The target is the twin-arginine translocation pathway signal protein, or possibly one domain of it.

Target sequence: MTDRLTRRGALAAAVTLTLLPLTLRAQPAPLPDKPFAEHRVVLQLSDDDSKKQSLVLSVANNLIKAYDPDRIAIEVVAFGPGIDLLRTENASRTRVESLIAQGVRFDVCVNTLDTIERETGKRPAIIPSATPVQVGVGQILSLTENGYTLVRP

Starting minibinder: MVEQLTQSTIRMIEIFDNDPNDPNQEEIRQQLIANVRRTIRYIEEEIRRLRREIRRSSGRRRRQLRRDIRILEILIILLRLLLIDIQQ

A model of the two together, with the target as the first chain:
Amino acid sequence: MTDRLTRRGALAAAVTLTLLPLTLRAQPAPLPDKPFAEHRVVLQLSDDDSKKQSLVLSVANNLIKAYDPDRIAIEVVAFGPGIDLLRTENASRTRVESLIAQGVRFDVCVNTLDTIERETGKRPAIIPSATPVQVGVGQILSLTENGYTLVRP
Amino acid sequence: MVEQLTQSTIRMIEIFDNDPNDPNQEEIRQQLIANVRRTIRYIEEEIRRLRREIRRSSGRRRRQLRRDIRILEILIILLRLLLIDIQQ
Repeated sequence: MTDRLTRRGALAAAVTLTLLPLTLRAQPAPLPDKPFAEHRVVLQLSDDDSKKQSLVLSVANNLIKAYDPDRIAIEVVAFGPGIDLLRTENASRTRVESLIAQGVRFDVCVNTLDTIERETGKRPAIIPSATPVQVGVGQILSLTENGYTLVRP
Repeated sequence: MVEQLTQSTIRMIEIFDNDPNDPNQEEIRQQLIANVRRTIRYIEEEIRRLRREIRRSSGRRRRQLRRDIRILEILIILLRLLLIDIQQ
């Protein structure tokens, strides 16, 4: 365990250092997020059922496996009870973080957070890697108007 | 894309190593393996592209392309070692 973590840490550090000259070079103007995406999917998450949470995550993972990562844009929009997946204490947090690291975007509805705070006196703690969107359903509308296919797992 | 995928690999390693007893650990491991394999494939294609470009280049541009290829070749070796370590 310890020897493997030390070796993997050293390899990861070496990868980072090797990559540095490529990232420090002058770059052209930034391109839009996934400009060559041939597929655009928005996944709706509006309940806190653990089987639904697992299904949403499995669907996102299957889409990554089925398509080249730069050819598919995957966005999960969580609102209402659906924000439960993005709480810092959620048992699936590492699954969410792994998908975000692979380019899946997870949106959290700010209006939902505000409502919960108003009703309970306490604002839900949300993972920092989630993207706040003011109106969850509004984000879905915007995405579908921009060519995203809505899937409700 | 090589840069993005490699950075994703580093972040996924951090997630994987942060809590070895996470109940999701095997799923995270399989996702990491898939991502590393994908990254290697993209680097191999990028090296082929740069080798074609070298044939049409000279001077400072050719030297820069050669440096880029050396960096990518080192990166592949490191990623392959990383893949072996992850699969154990």

Every structure and binding effect described here is predicted by computation, not measured.

Is I13L predicted to strengthen the binder's hold on the target?

Result: Yes, modelled binding improves, and this variant becomes the current lead. In the binder's first helix, leucine rests against target R8 just as isoleucine did, so the local contact doesn't explain the gain. Elsewhere, binder R41 gains a salt bridge to target D68 and binder L79 reaches target V15, while binder F16 draws back from R8.

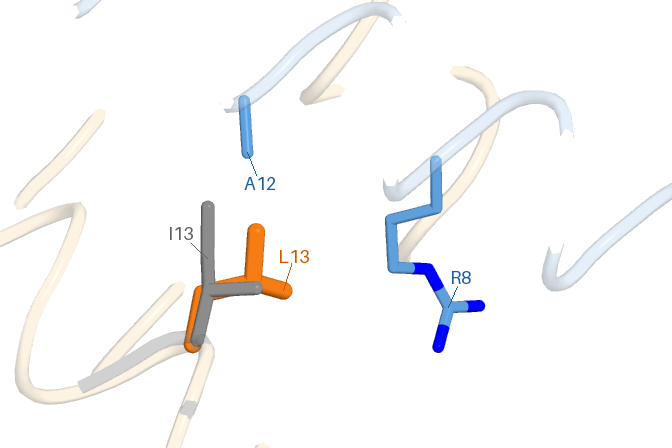
I13L beside target R8 and A12, with the old side chain gray, the new one orange and target residues blue. Dashes in these pictures mark polar contacts in a single prediction; only those that persist from model to model count as bonds in the text.

Should we expect F16L with D85N to leave binding intact?

Result: No, predicted binding gets much worse, with no reliable docking. F16, in the binder's first helix, only grazes target R8, but D85 in its third forms salt bridges with target R7 and R8. Neutral asparagine gives up that charge pairing, though either change could be responsible.

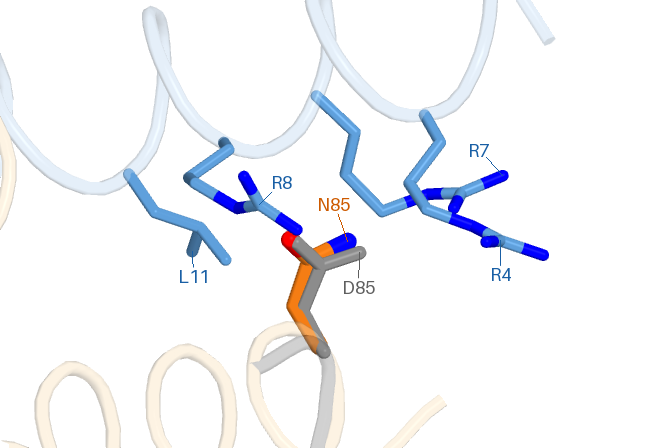
D85N overlaid on the lead's pose, near target R4, R7, R8 and L11.

Which way do I15N and L82V shift predicted affinity?

Result: Sharply downward, and the complex becomes uncertain. In the lead, first-helix I15 lies against target T94 and E97, and third-helix L82 against target R8 and L11. Making one polar and the other shorter probably weakens both patches.

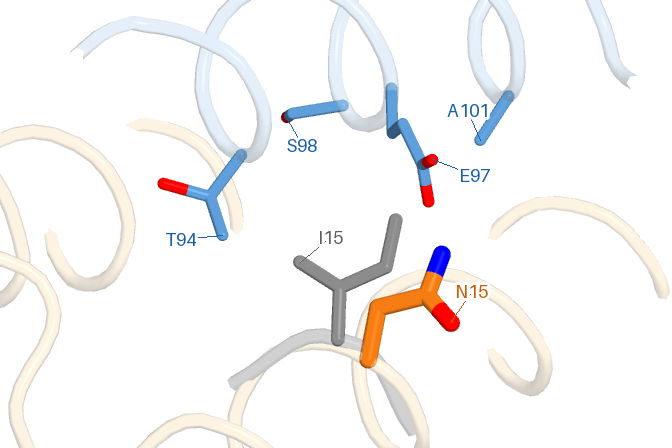
I15N overlaid on the lead's pose, near target T94, E97, S98 and A101.

Do M12P and R41L strengthen modelled binding?

Result: No, it becomes far weaker, and no dependable pose emerges. Binder M12 touches target Q102 from the first helix, which proline could distort. In the second helix, leucine cannot replace R41's salt bridge to target D68. Either loss might be enough.

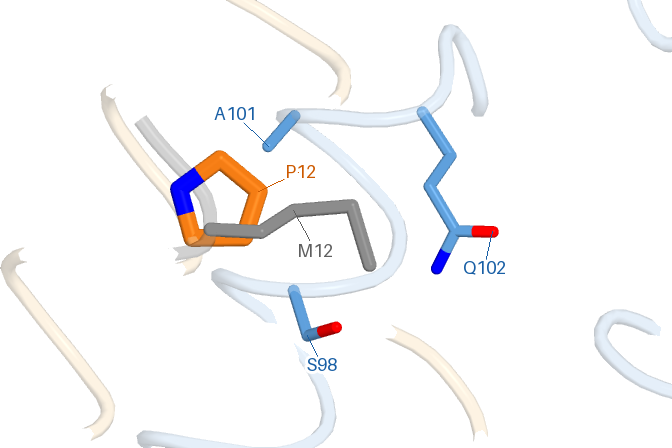
M12P overlaid on the lead's pose, near target S98, A101 and Q102.

Should we expect E3D with E27D to alter binding?

Result: Yes, much for the worse, with no credible complex predicted. First-helix E3 lies along target L19, L22 and T23, while second-helix E27 both leans on and pairs with target R95. Aspartate keeps the charge but is one carbon shorter and less suited to helices, so reach or helix stability may suffer.

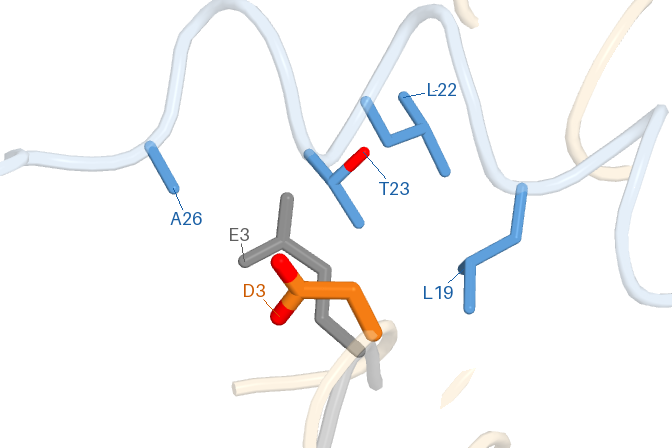
E3D overlaid on the lead's pose, near target L19, L22, T23 and A26.

In which direction does D68W move predicted affinity?

Result: Steeply down, leaving the binder's placement unresolved. Binder D68, in the third helix, forms a salt bridge with target R25. Tryptophan removes the charge and adds a bulky ring, suggesting that this spot suits a small acidic residue.

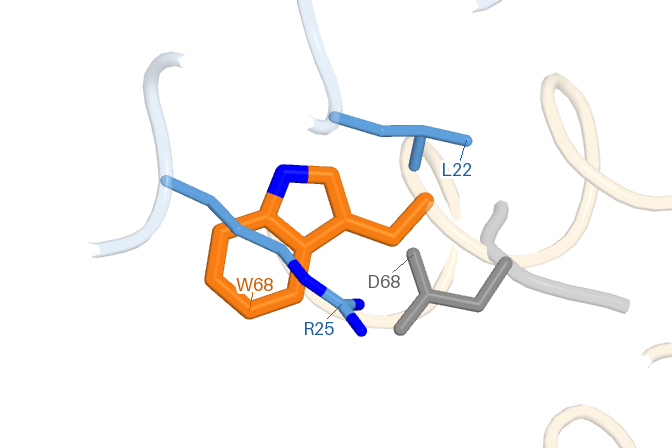
D68W beside target L22 and R25.

Is F16N predicted to tighten binding?

Result: No, modelled binding is far weaker, with no trustworthy pose. The first-helix phenylalanine hardly meets target R8, so its contacts don't explain this. Since the variant containing F16L also fares badly, the ring may support the binder's own fold.

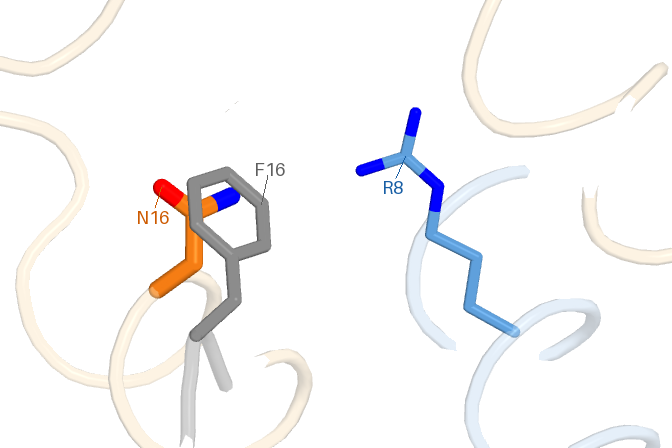
F16N beside target R8.

Should we expect binding to hold steady with Q31I and L78I?

Result: No, the prediction worsens greatly and the docking becomes uncertain. Second-helix Q31 touches target N61 and hydrogen-bonds to target S98 and Q102, bonds an isoleucine side chain cannot make. Third-helix L78 covers target A14 and V15, and its replacement stays hydrophobic, so Q31I is the likelier cause, though it isn't tested alone.

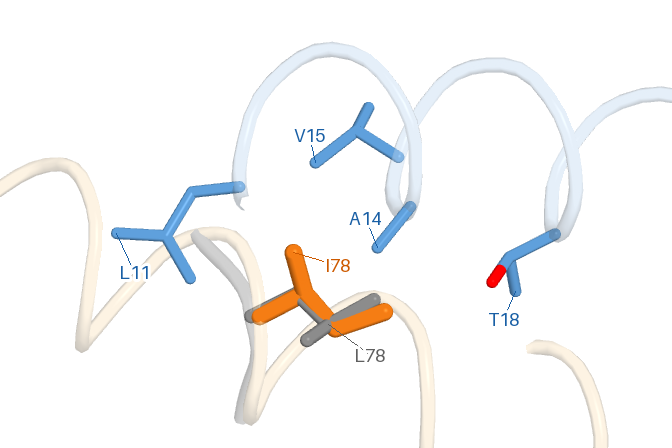
L78I overlaid on the lead's pose, near target L11, A14, V15 and T18.

Where do L5K and L78F send predicted affinity?

Result: Upward, and this variant becomes the current lead. In the first helix, binder L5 only brushes target P69, whereas lysine forms a salt bridge with target D70. In the third, phenylalanine keeps target A14 but loses V15. Binder R38 gains a hydrogen bond to target Q102, while binder R41 and Y42 lose their polar links to the target. The new charge pair is a plausible source of the gain.

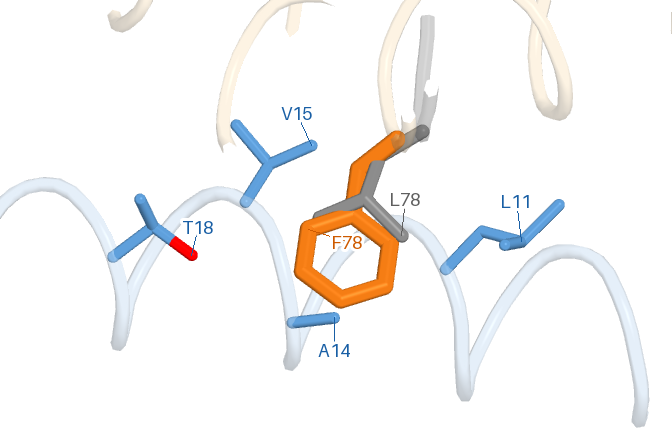
L78F beside target L11, A14, V15 and T18.

Do D17Y and F78M improve modelled binding?

Result: No, it weakens greatly, and no convincing pose remains. Tyrosine removes first-helix D17's salt bridge with target R8, while methionine replaces the ring resting on target A14. The lost charge is a reasonable suspect, but the two effects can't be separated.

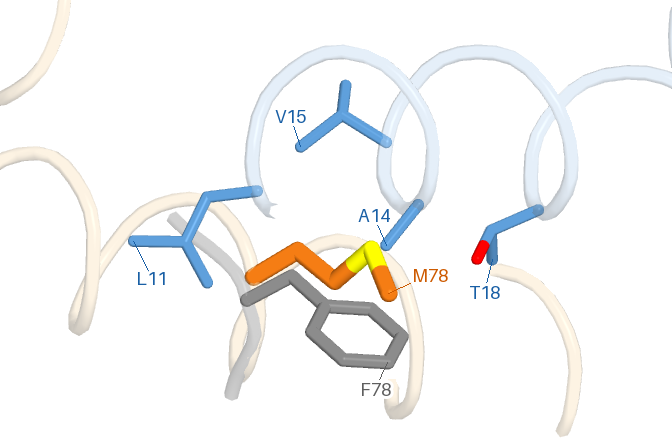
F78M overlaid on the lead's pose, near target L11, A14, V15 and T18.

Should we expect T6I with D19N to change binding?

Result: Yes, predicted binding changes for the better, making this the current lead. First-helix T6 touches target L19, and the more hydrophobic isoleucine covers both L19 and V15. In the binder's loop, D19 has no stable partner, while asparagine settles against target T94. A few other packing contacts come and go, and both changes may contribute.

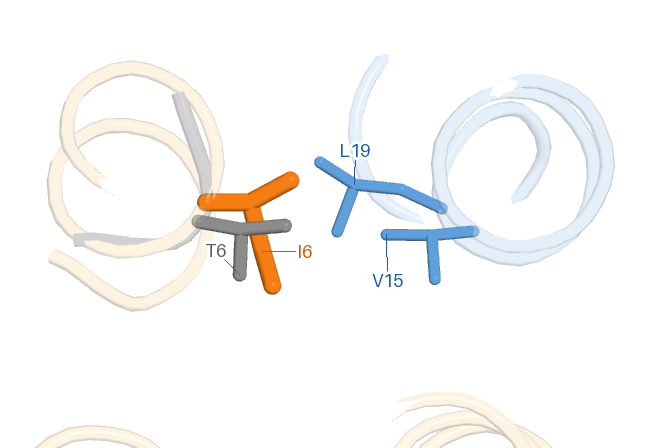
T6I beside target V15 and L19.

Which way is affinity predicted to move with I28Y and F78Q?

Result: Far downward, despite new contacts. In the second helix, tyrosine keeps I28's contacts with target T94 and R95 and adds S98. Glutamine at binder position 78 keeps target A14, adds V15 and hydrogen-bonds to T18. However, binder I15 and D22 both lose target T94. The larger ring may disturb that patch, or glutamine may suit its nonpolar surroundings poorly.

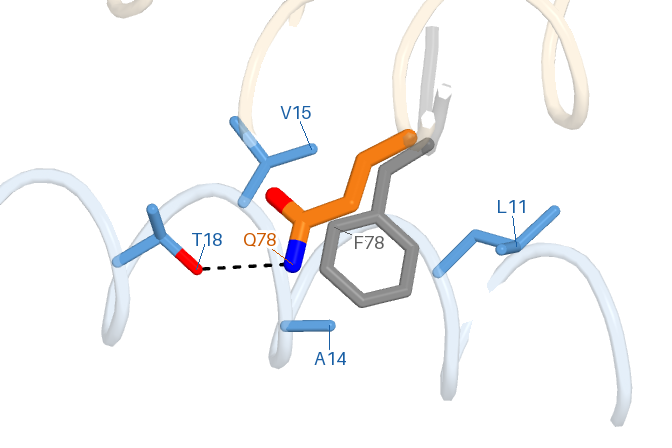
F78Q beside target L11, A14, V15 and T18.

Does N24M strengthen predicted binding?

Result: No, it gets weaker. In the binder's loop, N24 hydrogen-bonds to the backbone of target A91 and rests on target R95. Methionine keeps only the R95 contact, and binder E27 no longer lies against that arginine. The hydrogen bond probably helps position the loop.

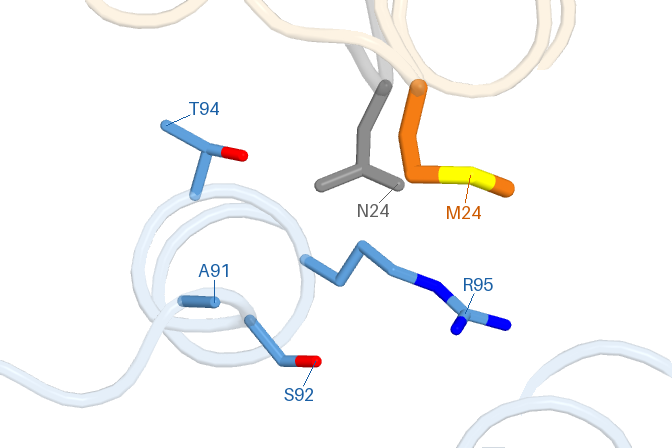
N24M beside target A91, S92, T94 and R95.

Should we expect K5L to leave binding as it is?

Result: No, predicted binding worsens. Restoring leucine in the first helix removes the salt bridge to target D70 and leaves no lasting contact in its place. Binder M1 and Y42 now touch D70, but binder R38 loses its bond to target Q102. This reversal supports a role for lysine in the earlier gain.

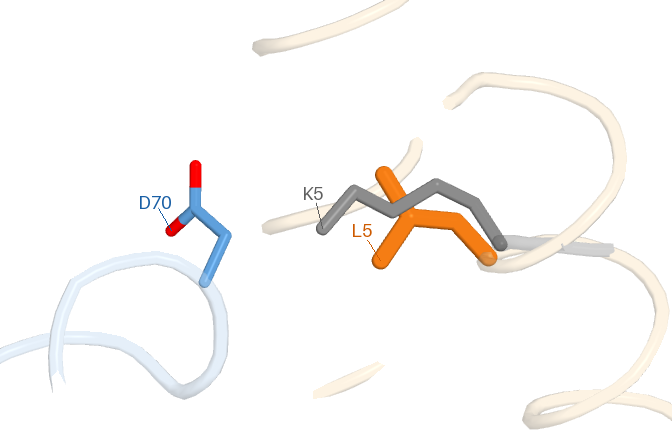
K5L beside target D70.

In which direction do N24I and L81A shift predicted affinity?

Result: Strongly downward. Isoleucine touches target T94 and R95 but, like methionine, loses the bond to target A91, and binder I15, N19 and D22 stop packing against T94. In the third helix, alanine still meets target L11, with less surface than leucine. Either change could deepen the drop.

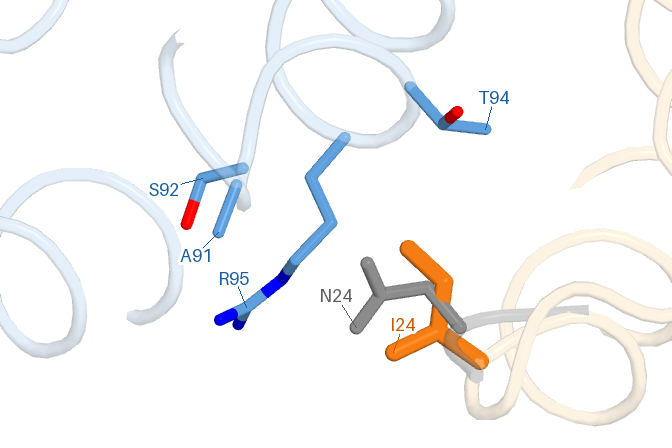
N24I beside target A91, S92, T94 and R95.

Is F78V predicted to strengthen binding?

Result: No, modelled binding stays about the same, and the lead keeps phenylalanine. Valine touches target L11, A14 and V15, where the ring touches only A14, while binder D85 loses its packing on target R8. This third-helix position apparently doesn't need an aromatic side chain.

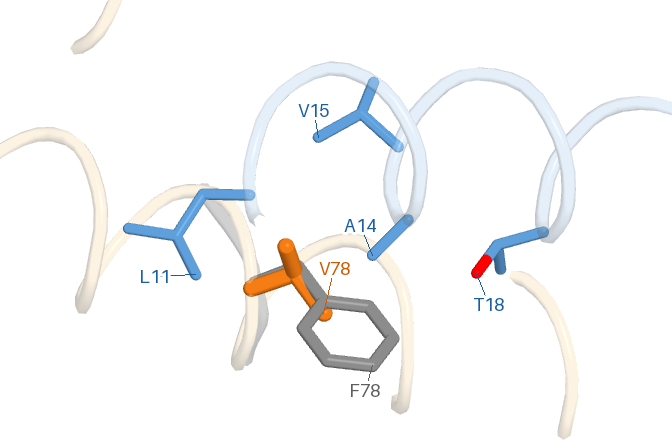
F78V beside target L11, A14, V15 and T18.

Should we expect R11L with I28M to preserve binding?

Result: No, it is predicted to become much worse. First-helix R11 pairs with target E97 and lies against target A101, whereas leucine loses the salt bridge and only skims A101. Second-helix methionine keeps target T94 but drops R95. Both changes thin the contacts along one target helix, and both may matter.

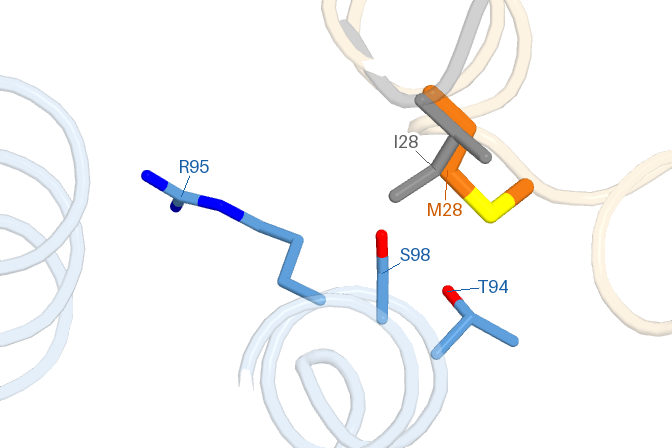
I28M beside target T94, R95 and S98.

Which way do E3I and Q31D move predicted affinity?

Result: Downward. First-helix isoleucine keeps E3's contacts with target L19 and T23 and adds L22. Second-helix aspartate hydrogen-bonds to target N61 but loses Q31's bonds to S98 and Q102. Those lost bonds may outweigh the extra packing.

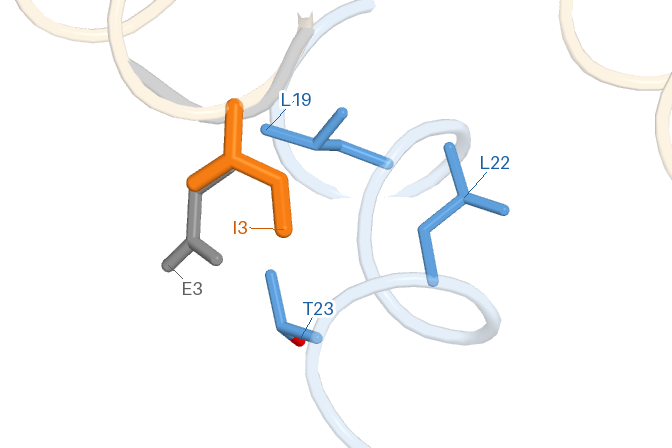
E3I beside target L19, L22 and T23.

The best design overall carries L5K, T6I, I13L, D19N and L78F. It is predicted to bind far better than the starting minibinder, with a confidently modelled interface.

Final sequence: MVEQKIQSTIRMLEIFDNNPNDPNQEEIRQQLIANVRRTIRYIEEEIRRLRREIRRSSGRRRRQLRRDIRILEILIIFLRLLLIDIQQ

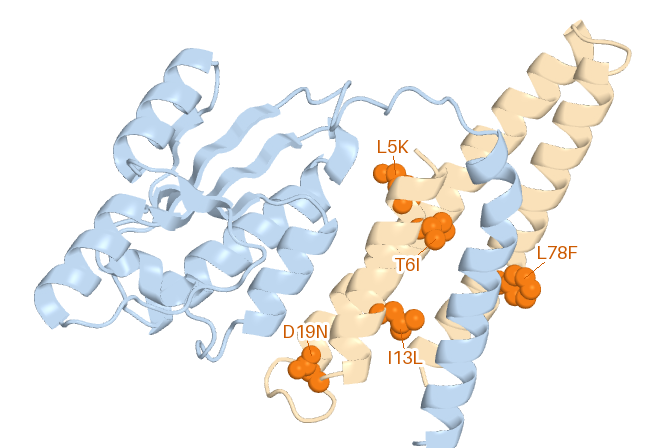
The final complex, with the target pale blue, the binder pale orange and side chains that differ from the start as orange spheres.

The predictions favor a binder that covers the nonpolar face of the target's helix from L11 to L22 with hydrophobic side chains, here binder I6, I71, I74, L75, F78, L81 and L82. Position 78 accepts valine about as well as phenylalanine. Around that face, they favor acids at binder 17, 68 and 85, opposite target R8, R25 and R7.

On the target's other patch, the modelled interface pairs binder K5 with target D70, binder R11 with target E97 and binder E27 with target R95. Binder I15 and I28 supply hydrophobic packing around target T94, while the amides of binder N24 and Q31 hydrogen-bond to target A91, S98 and Q102.

The clearest warnings come from single changes: the predictions disfavor a bulky, uncharged residue at binder 68, hydrophobic replacements for K5 or N24, and a small polar residue in place of F16. Paired changes also argue, less directly, against proline in the first helix, shortened side chains at the interface, and giving up salt bridges or hydrogen bonds for extra packing.